Side chain swaps in a minibinder against translation initiation factor 6

The target was translation initiation factor 6 from Pyrobaculum aerophilum, possibly a single domain of it. The site was a patch of helices and loops where hydrophobic side chains lay among small polar ones and a few positive charges.

Target sequence: MFDITPIRVFGTSSIGVFIATNNTVTFIPPDVPEKIDDAVRNTLRTSVARFTVARSPLLGIFTVVNDNGVLLPPLVLEEEVRLFKALGLNVDIINTKYTAISNLILAGNKVALVSPLLEPSARKVVADVLGVEVIVDTIAGNPLVGALAVLNSRGLLVAPEATDDDLKKLSEYFKVRVDVGTVNRGKSFLRGGIVVNDNGALVGDETAGPELMRMQQVLG

Starting minibinder, 63 residues: MQEVEKILDIAQFGDIVAALVRLKDGREFWVAVELEPNTSWEDYTEEELKEKAEAMAEDMLGR

The predicted pose of the binder on its target:
């Protein structure tokens, strides 16, 4: 059963800024209420790790996570890296000039789509840490591929600007069903409003019923 | 009260920006700044961005 739970974090429905997940652990900021821990355990069905990156709560912006590993931006503190490593996942810092690394990498467990903006020299650490084949492409001509889509092992939901050709390519790359959708009443940057794994999704609480139905159809 | 002295850097995340701010107490933190629909961070003055960052910092830094 795939559960979808609307939440709000720090007064905003842009919950994907603060939360990153895979199928075993969900990273949340240390100062969110315990009801967020409950939502994680009941919907995503993972353990909870209360971490920071650069002493910031922006975990969804500053990490790329799959079931194999976690990529961290260069601004991360050594003490924070040690906490991620203690979870038993592959962990490394990605050699890039970019800080908001989640924009640039759309990661499944076998394949990651990587923005052409990411330095080619960083592709090896992406492949090694996340255990993925790297494919370089845009979505609808937009290089912010990690912000425009979310996926699990069953489906990939992508911004409505994606063309039929984009949908076909994404389906070919990730070997899952692909369709368009929005979050938080029409927003195209899906990662900002959705945190999803194979068990469920946390979504921003402005998300409308038709948007939830589409998420269930594609990711459920 | 999380008063912002200066914005040191900006990183775009879709229609949200992460801003590295220096607080008046000297701490440096990345905060999220949500922009008005159909605007870019370049459409705002530094003072406008500071005000948005202060509004968000109280909630994001755990009060």
């Amino acid at each position: 059963m795939f559960d979808i739970t609307p939440i709000r974090v720090f007064g905003t429905s842009s919950i994907g800024v603060f939360i990153a997940t895979n199928n075993t652990v969900t990273f949340i900021p240390p100062d969110v209420p315990e009801k967020i821990d409950d939502a994680v355990r009941n919907t995503l069905r993972t353990s909870v790790a209360r971490f920071t990156v650069a002493r910031s709560p922006l975990l969804g912006i500053f990490t790329v996570v799959n079931d194999n590993g976690v990529l961290l931006p260069p601004l991360v503190l050594e003490e924070e890296v040690r906490l991620f490593k203690a979870l038993g996942l592959n962990v490394d810092i990605i050699n890039t000039k970019y800080t908001a690394i989640s924009n640039l990498i759309l990661a499944g467990n076998k394949v990651a789509l990587v923005s052409p903006l990411l330095e080619p020299s960083a592709r090896k650490v992406v492949a090694d840490v996340l255990g993925v084949e790297v494919i370089v492409d845009t979505i609808a001509g937009n290089p912010l591929v990690g912000a425009l889509a979310v996926l699990n092992s069953r489906g990939l939901l992508v911004a409505p600007e994606a063309t039929d050709d984009d949908l076909k390519k994404l389906s070919e790359y990730f070997k899952v069903r692909v369709d368009v959708g929005t979050v938080n009443r029409g927003k195209s940057f899906l990662r900002g409003g959705i945190v999803v794994n194979d068990n469920g999704a946390l979504v921003g609480d402005e998300t409308a019923g038709p948007e939830l139905m589409r998420m269930q159809q594609v990711l459920g | 009260m999380q008063e912002v002295e200066k914005i040191l850097d900006i990183a775009q995340f879709g229609d949200i920006v992460a801003a590295l701010v220096r607080l008046k107490d000297g701490r440096e933190f990345w905060v999220a700044v949500e922009l008005e629909p159909n605007t870019s961070w370049e459409d705002y003055t530094e003072e406008e961005l500071k005000e948005k960052a202060e509004a968000m910092a109280e909630d994001m830094l755990g009060r």

All structures and outcomes here were computed rather than measured, so each verdict on binding is a prediction from a modeled interface.

The binder initially met the target mostly through its strands. Binder F13 and I16 lay against target V17, binder W30 covered the patch around target L58 and F62, and binder Q12 and E34 supplied hydrogen bonds. The binder's helix reached target F10. Each variant was built on the best design so far, and every swap was in the binder.

The first variant combined F13→Y, G14→N, L61→K and R63→H. F13, in the first strand, sat against target V17, I61, S102 and R191, and the loop residue G14 grazed target N103, L144 and F189. L61 and R63, near the C terminus, had no lasting contact. The swaps rendered the binder far less potent in predicted binding. It could no longer be placed reliably on the target. A hydroxyl in a largely hydrophobic pocket or a side chain at position 14 might explain that, but neither was isolated.

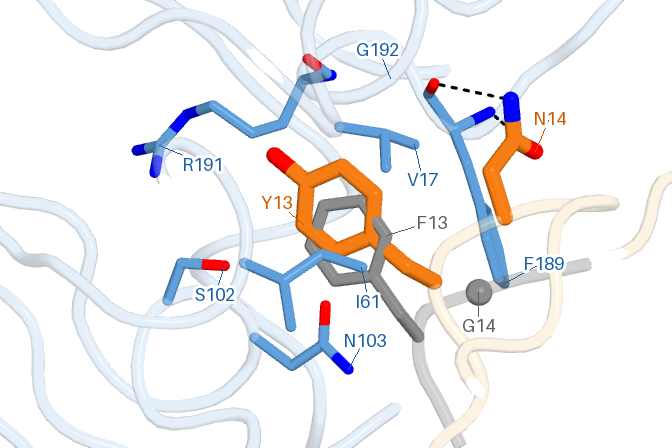
Binder F13→Y and G14→N, with old side chains in gray, new ones in orange, and target residues including V17, I61, N103 and F189 in blue. Only one of the repeated predictions is pictured each time, with dashes for its possible hydrogen bonds; the discussion ignores those that don't recur across predictions.

Next, G14→S in that loop was paired with V31→Y in the third strand, where valine just brushed target L58. This variant showed poorer predicted binding. Its position on the target was also uncertain. Glycine allows tight turns and close approaches that even serine can hinder, although the tyrosine may have contributed.

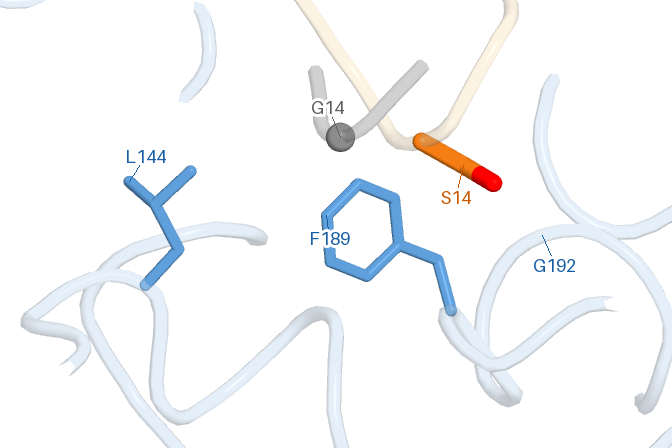
Binder G14→S beside target L144, F189 and G192.

Another variant carried A11→V, L20→Y, E46→D and D59→H. A11 in the first strand lightly touched target T99 and A100, and D59 in the helix rested on target F10. L20 in the second strand and E46 in the helix made no regular contact. Between this variant and the starting design, neither was clearly the better predicted binder. V11 and H59 kept much the same contacts as their predecessors, which may be why. Binder M56 gained target T12, while binder W30 lost target T99.

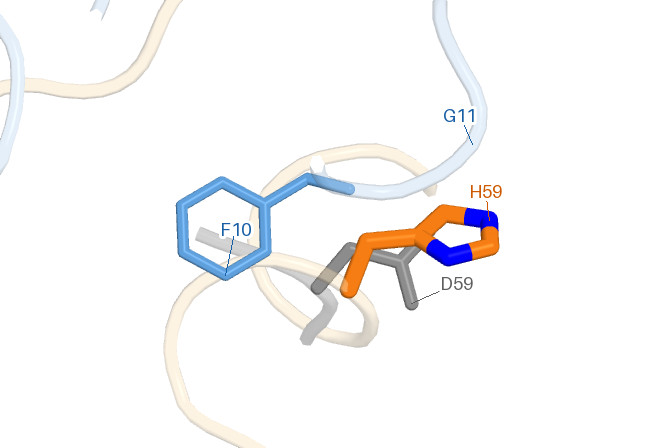
Binder D59→H near target F10 and G11.

G14→L was then made alone, replacing the glycine that skimmed target N103, L144 and F189. This swap strongly disfavored predicted binding. No dependable bound arrangement emerged, and here position 14 was responsible. The loop probably lacked room for leucine or needed a backbone shape that glycine adopts more easily.

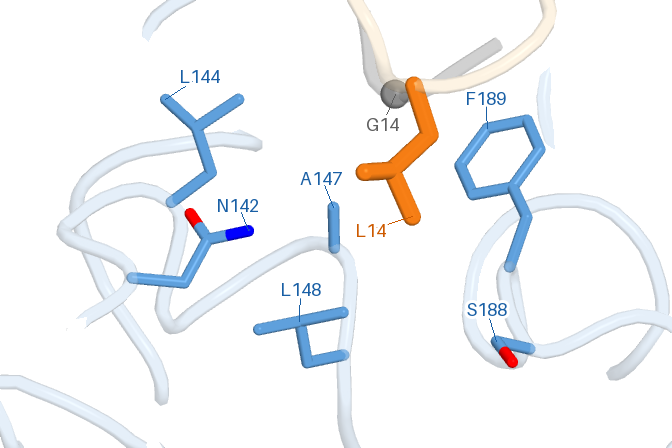
Binder G14→L among target L144, A147, L148 and F189.

D59→A shortened the helix residue lying on target F10. It left the binder neither more nor less potent in predicted binding. Alanine still reached F10, suggesting that the carboxylate was dispensable. Binder M56 picked up target T12, while binder F13 and W30 lost target R191 and T99, respectively.

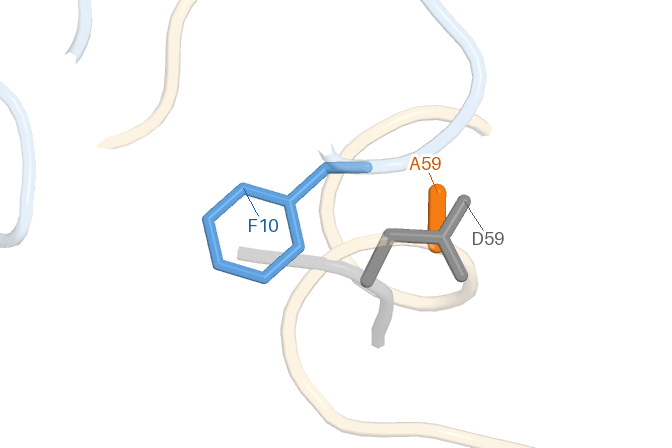
Binder D59→A next to target F10.

V31→W put a large ring where valine had only grazed target L58. The variant showed essentially unchanged predicted binding. Tryptophan also just grazed L58, so its extra bulk probably lay outside the interface. Elsewhere, binder Q12 reached target L144 and binder R63 reached target G11, while binder M60 left target P57.

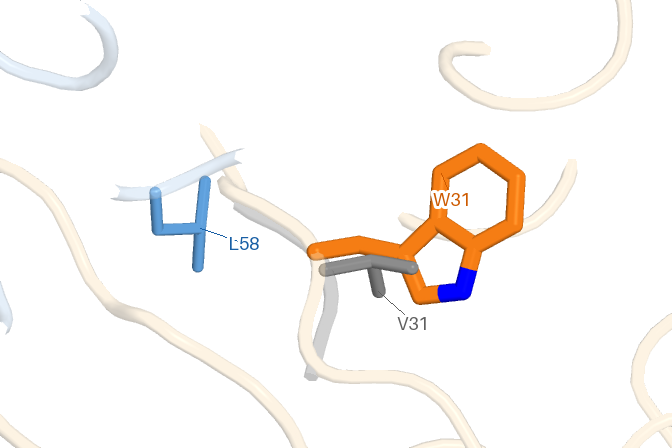
Binder V31→W with target L58.

F13→W and I16→Q changed the two strand residues resting on target V17, enlarging one and making the other polar. Of the starting design and this variant, the better predicted binder by far was the starting design. The variant found no reliable placement on the target. Tryptophan may have overfilled the pocket, or glutamine may have suited the hydrophobic surface poorly.

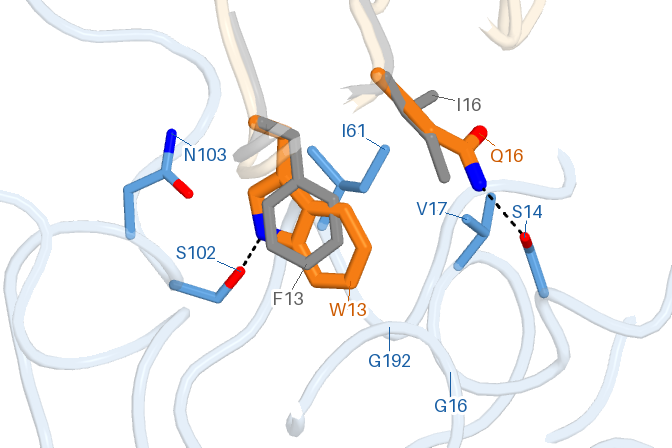
Binder F13→W and I16Q's position with target S14, V17, I61 and S102.

A19→L and A32→P came together. A19, in the second strand, had no persistent target contact, and A32, in the third, lightly touched target V17 and L58. These swaps strongly favored predicted binding. P32 nestled against target V17, F18 and L58, binder E34 gained a salt bridge to target K187, and binder M56 reached target F18, although binder W30 lost target T99. Proline's compact ring plausibly filled a hydrophobic gap. L19 stayed off the target but may have helped through the fold, so the credit belonged to the pair. This became the best design so far.

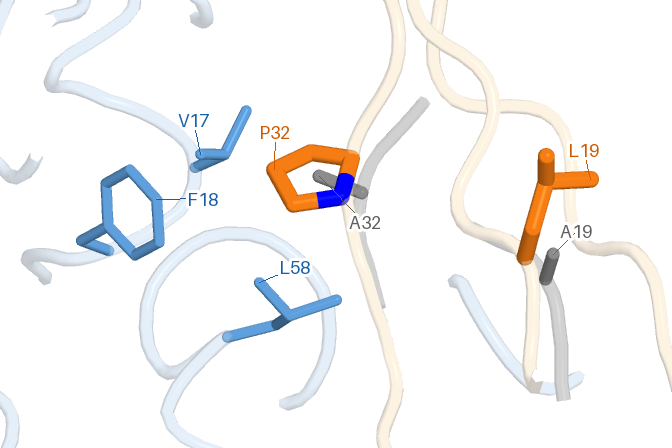
Binder A32→P and A19→L, with target V17, F18 and L58.

D59→A returned on this new background, where the aspartate only skimmed target F10. It rendered the binder slightly more potent in predicted binding, and was carried forward. Alanine's contact with F10 was just as light, but binder A11 and W30 now met target T99. Any benefit was probably indirect and dependent on context, since the same swap had been neutral earlier.

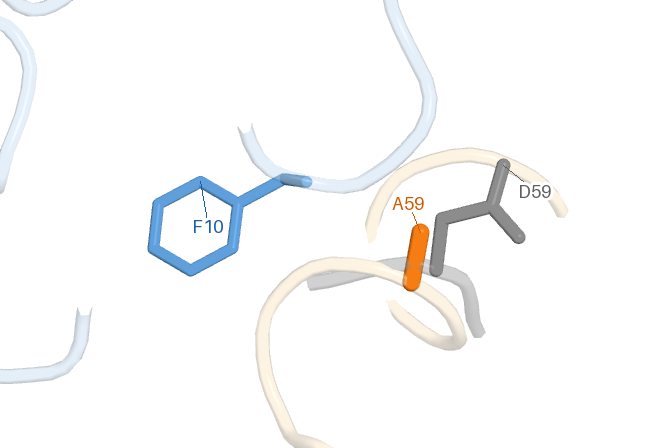
Binder D59→A beside target F10.

A59→H then put a ring in place of that alanine at the edge of target F10. The variant showed about the same predicted binding. Histidine lay against target F10 and G11, while binder A11 and W30 left target T99 and binder M56 left target F18. The gains and losses may have canceled, and alanine stayed.

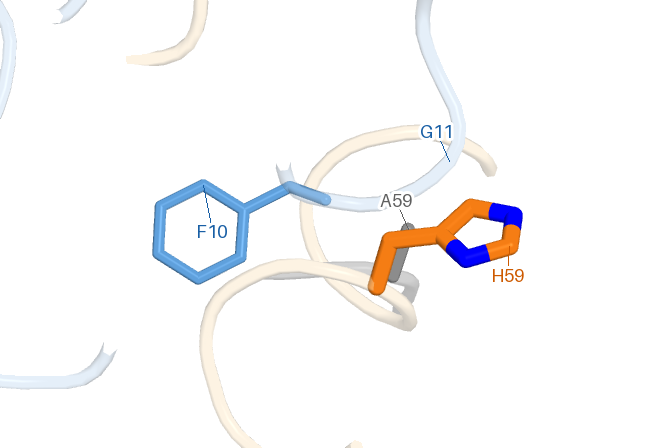
Binder A59→H with target F10 and G11.

The same A59→H was next joined by I16→V, which trimmed a carbon from the second-strand residue on target V17. Of the two designs, the best so far was the better predicted binder. V16 still touched target V17 and H59 again met target F10 and G11, but the contacts with target T99 went, as did that of binder M60 with target F18. Since histidine alone had been neutral, the smaller valine, or its combination with histidine, was the likely cause.

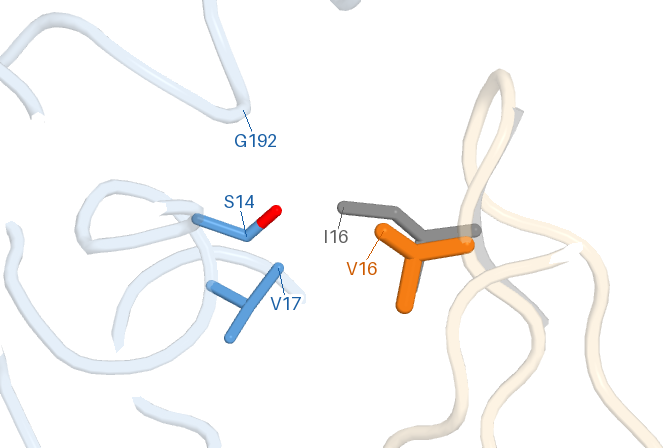
Binder I16→V near target S14, V17 and G192.

Another variant paired I16→V, at the same contact with target V17, with F29→K, at a third-strand position off the target. The pair had a neutral influence on predicted binding. V16 held on to target V17 and binder E34 settled against target S14, while the contacts with target T99 and between binder M56 and target F18 disappeared. Valine thus seemed tolerable in some settings, unless lysine was offsetting a small cost.

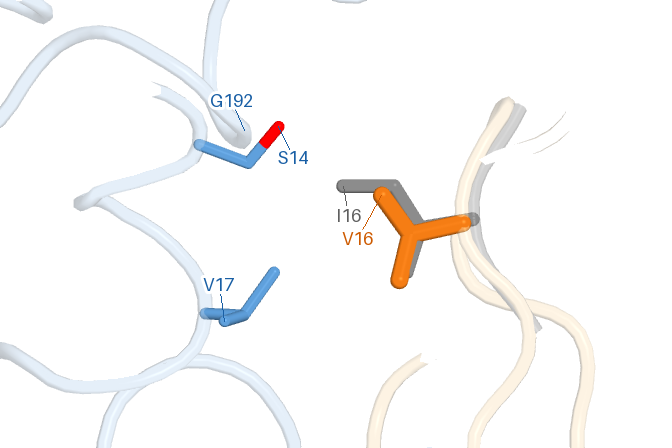
Binder I16→V alongside target S14, V17 and G192.

N38→G in a loop and E46→D in the helix altered two residues with no regular target contact. They rendered the binder less potent in predicted binding. Neither new residue reached the target. The lost contacts, at target T99 and F18, had also gone in neutral variants and so did not explain the result. A looser loop or aspartate's weaker preference for helices might have unsettled the fold.

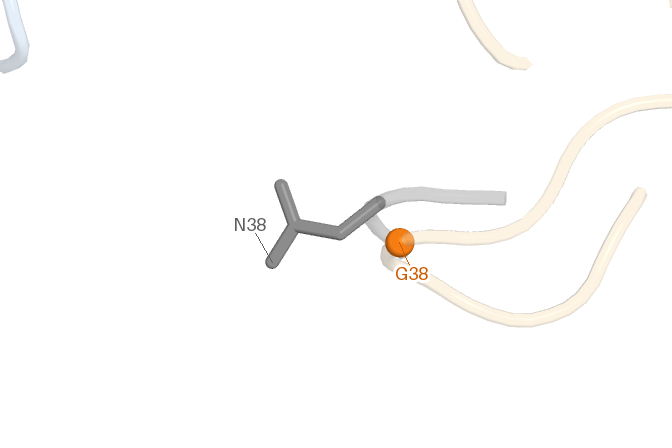
Binder N38→G, with no target residue close enough to be drawn.

Q2→F, near the N terminus and off the interface, was combined with I16→V at target V17. This variant showed much poorer predicted binding. F2 made no lasting contact and V16 stayed on target V17. Among other shifts, binder G14 lost the backbone hydrogen bond it had by then formed with target N103, and binder W30 lost target L75. The binder may have sat differently, though neither swap could be blamed alone.

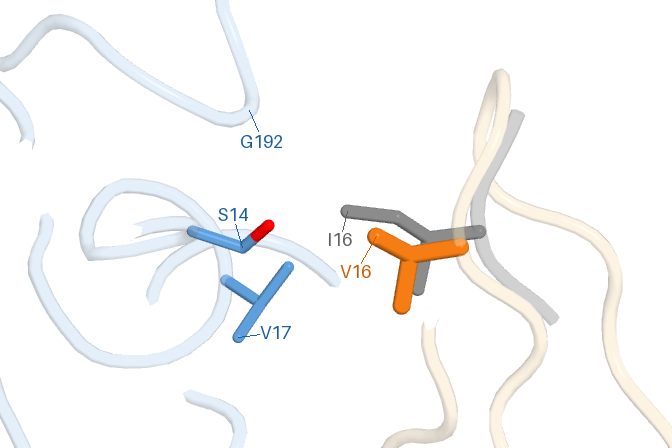
Binder I16→V with target S14, V17 and G192 nearby.

I16→F and P32→A enlarged the residue on target V17 and removed the proline lying on target V17, F18 and L58. Between this variant and the best design so far, the latter was much the better predicted binder. F16 spread across target S14, V17 and G192, but A32 fell short of target F18, and binder E34 lost its hydrogen bond to target S14. Crowding at position 16 and a reopened gap at 32 could both have contributed.

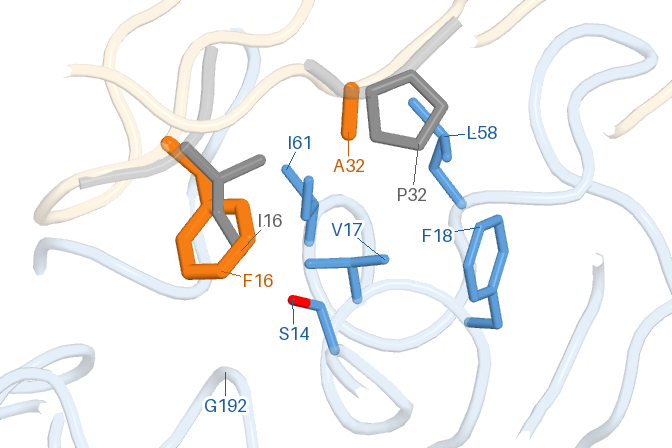
Binder P32→A and I16→F among target S14, V17, F18 and L58.

The next variant carried L23→F, F29→K, V31→I and A59→H. The first three were strand positions without persistent target contact in this background, and A59 brushed target F10. Together the swaps favored predicted binding, making this the best design so far. Of the new residues only H59 engaged the target, at F10, and the contacts with target T99 and between binder M60 and target F18 were lost. The contacts offered little explanation. As A59→H alone had been neutral, the strand swaps may have helped by supporting the fold.

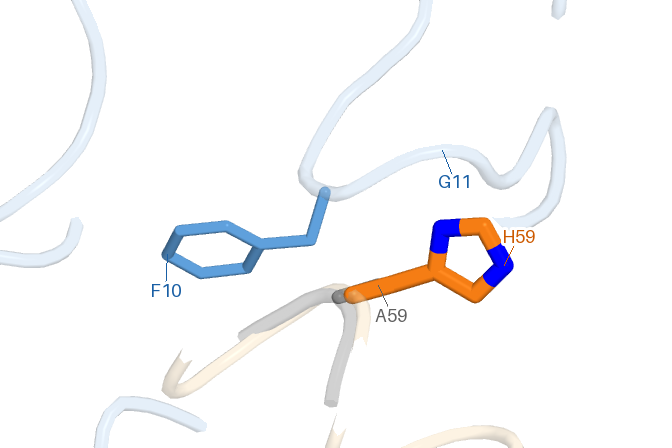
Binder A59→H beside target F10 and G11.

I16→F was then made alone, replacing the isoleucine on target V17. It rendered the binder far less potent in predicted binding. The ring touched target S14 as well as V17, but binder E34 lost its hydrogen bonds to target T12 and S14, and binder W30 traded target L75 for T99. Phenylalanine probably intruded on the space that the glutamate needed.

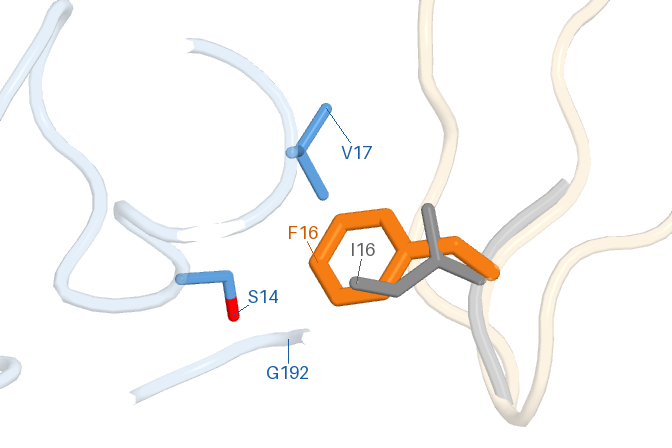
Binder I16→F next to target S14, V17 and G192.

W30→L shrank the third-strand residue that covered target S56, L58, F62 and L75. The variant showed far poorer predicted binding. Leucine reached only target F62. Binder F13 also lost target R191, and binder G14 lost its hydrogen bond to target N103. The patch apparently needed tryptophan's broad, flat ring, which may also have held the neighboring contacts in place.

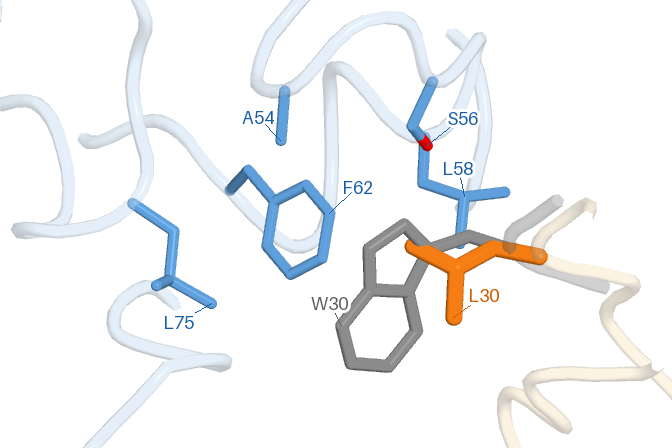
Binder W30→L with target S56, L58, F62 and L75.

Q12→T, G14→L, A18→L and E34→W were made together. Q12 and G14 formed backbone hydrogen bonds to target N103, A18 in the second strand grazed target L58 and I61, and E34 bonded to target T12 and S14 and paired with target K187. Of the two, the best design so far was the better predicted binder by a wide margin. The variant had no trustworthy bound arrangement. G14→L had been enough to cause that earlier, so the cost of the others was unclear, though tryptophan could not have kept the salt bridge.

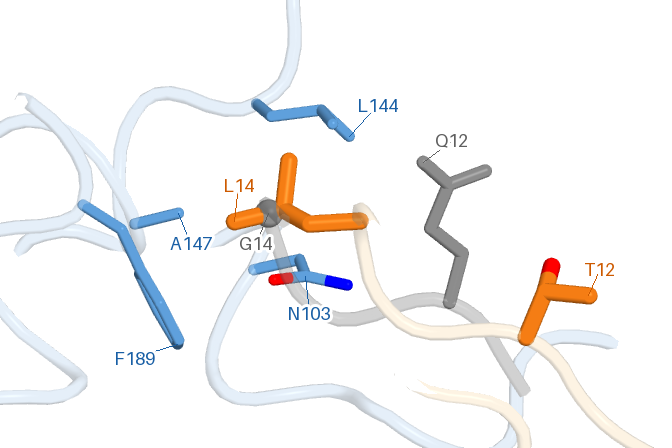
Binder G14→L and Q12→T near target N103, L144, A147 and F189.

The best design overall carried A19→L, L23→F, F29→K, V31→I, A32→P and D59→H, and was predicted to bind far better than the start, with a confidently modeled interface.

Final sequence: MQEVEKILDIAQFGDIVALLVRFKDGREKWIPVELEPNTSWEDYTEEELKEKAEAMAEHMLGR

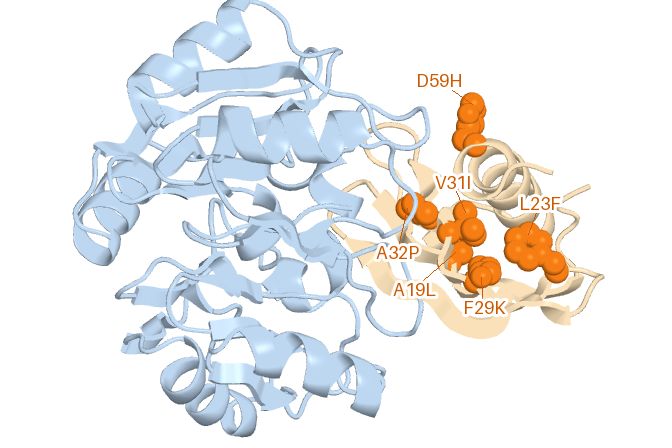
The whole final complex, with the target in pale blue, the binder in pale orange and the side chains that differ from the start as orange spheres.

For this target, the predictions favored a closely fitted hydrophobic face on the binder: phenylalanine at 13 against target V17 and I61, a medium branched side chain at 16, preferably isoleucine, and tryptophan at 30 across target L58, F62 and L75. Proline at 32, introduced with leucine at 19, extended that face to target F18 and accompanied the largest gain. Around it, the favored designs kept glycine at 14, backbone hydrogen bonds from 12 and 14 to target N103, and glutamate at 34 for target T12, S14 and K187.

Binder positions 31 and 59 were more forgiving, and contact with target T99 appeared optional. The predictions argued against adding a side chain at 14, putting an aromatic ring at 16 or shrinking 30, and gave no support to enlarging 13. They also suggested care with residues off the interface, since swaps there accompanied both gains and losses.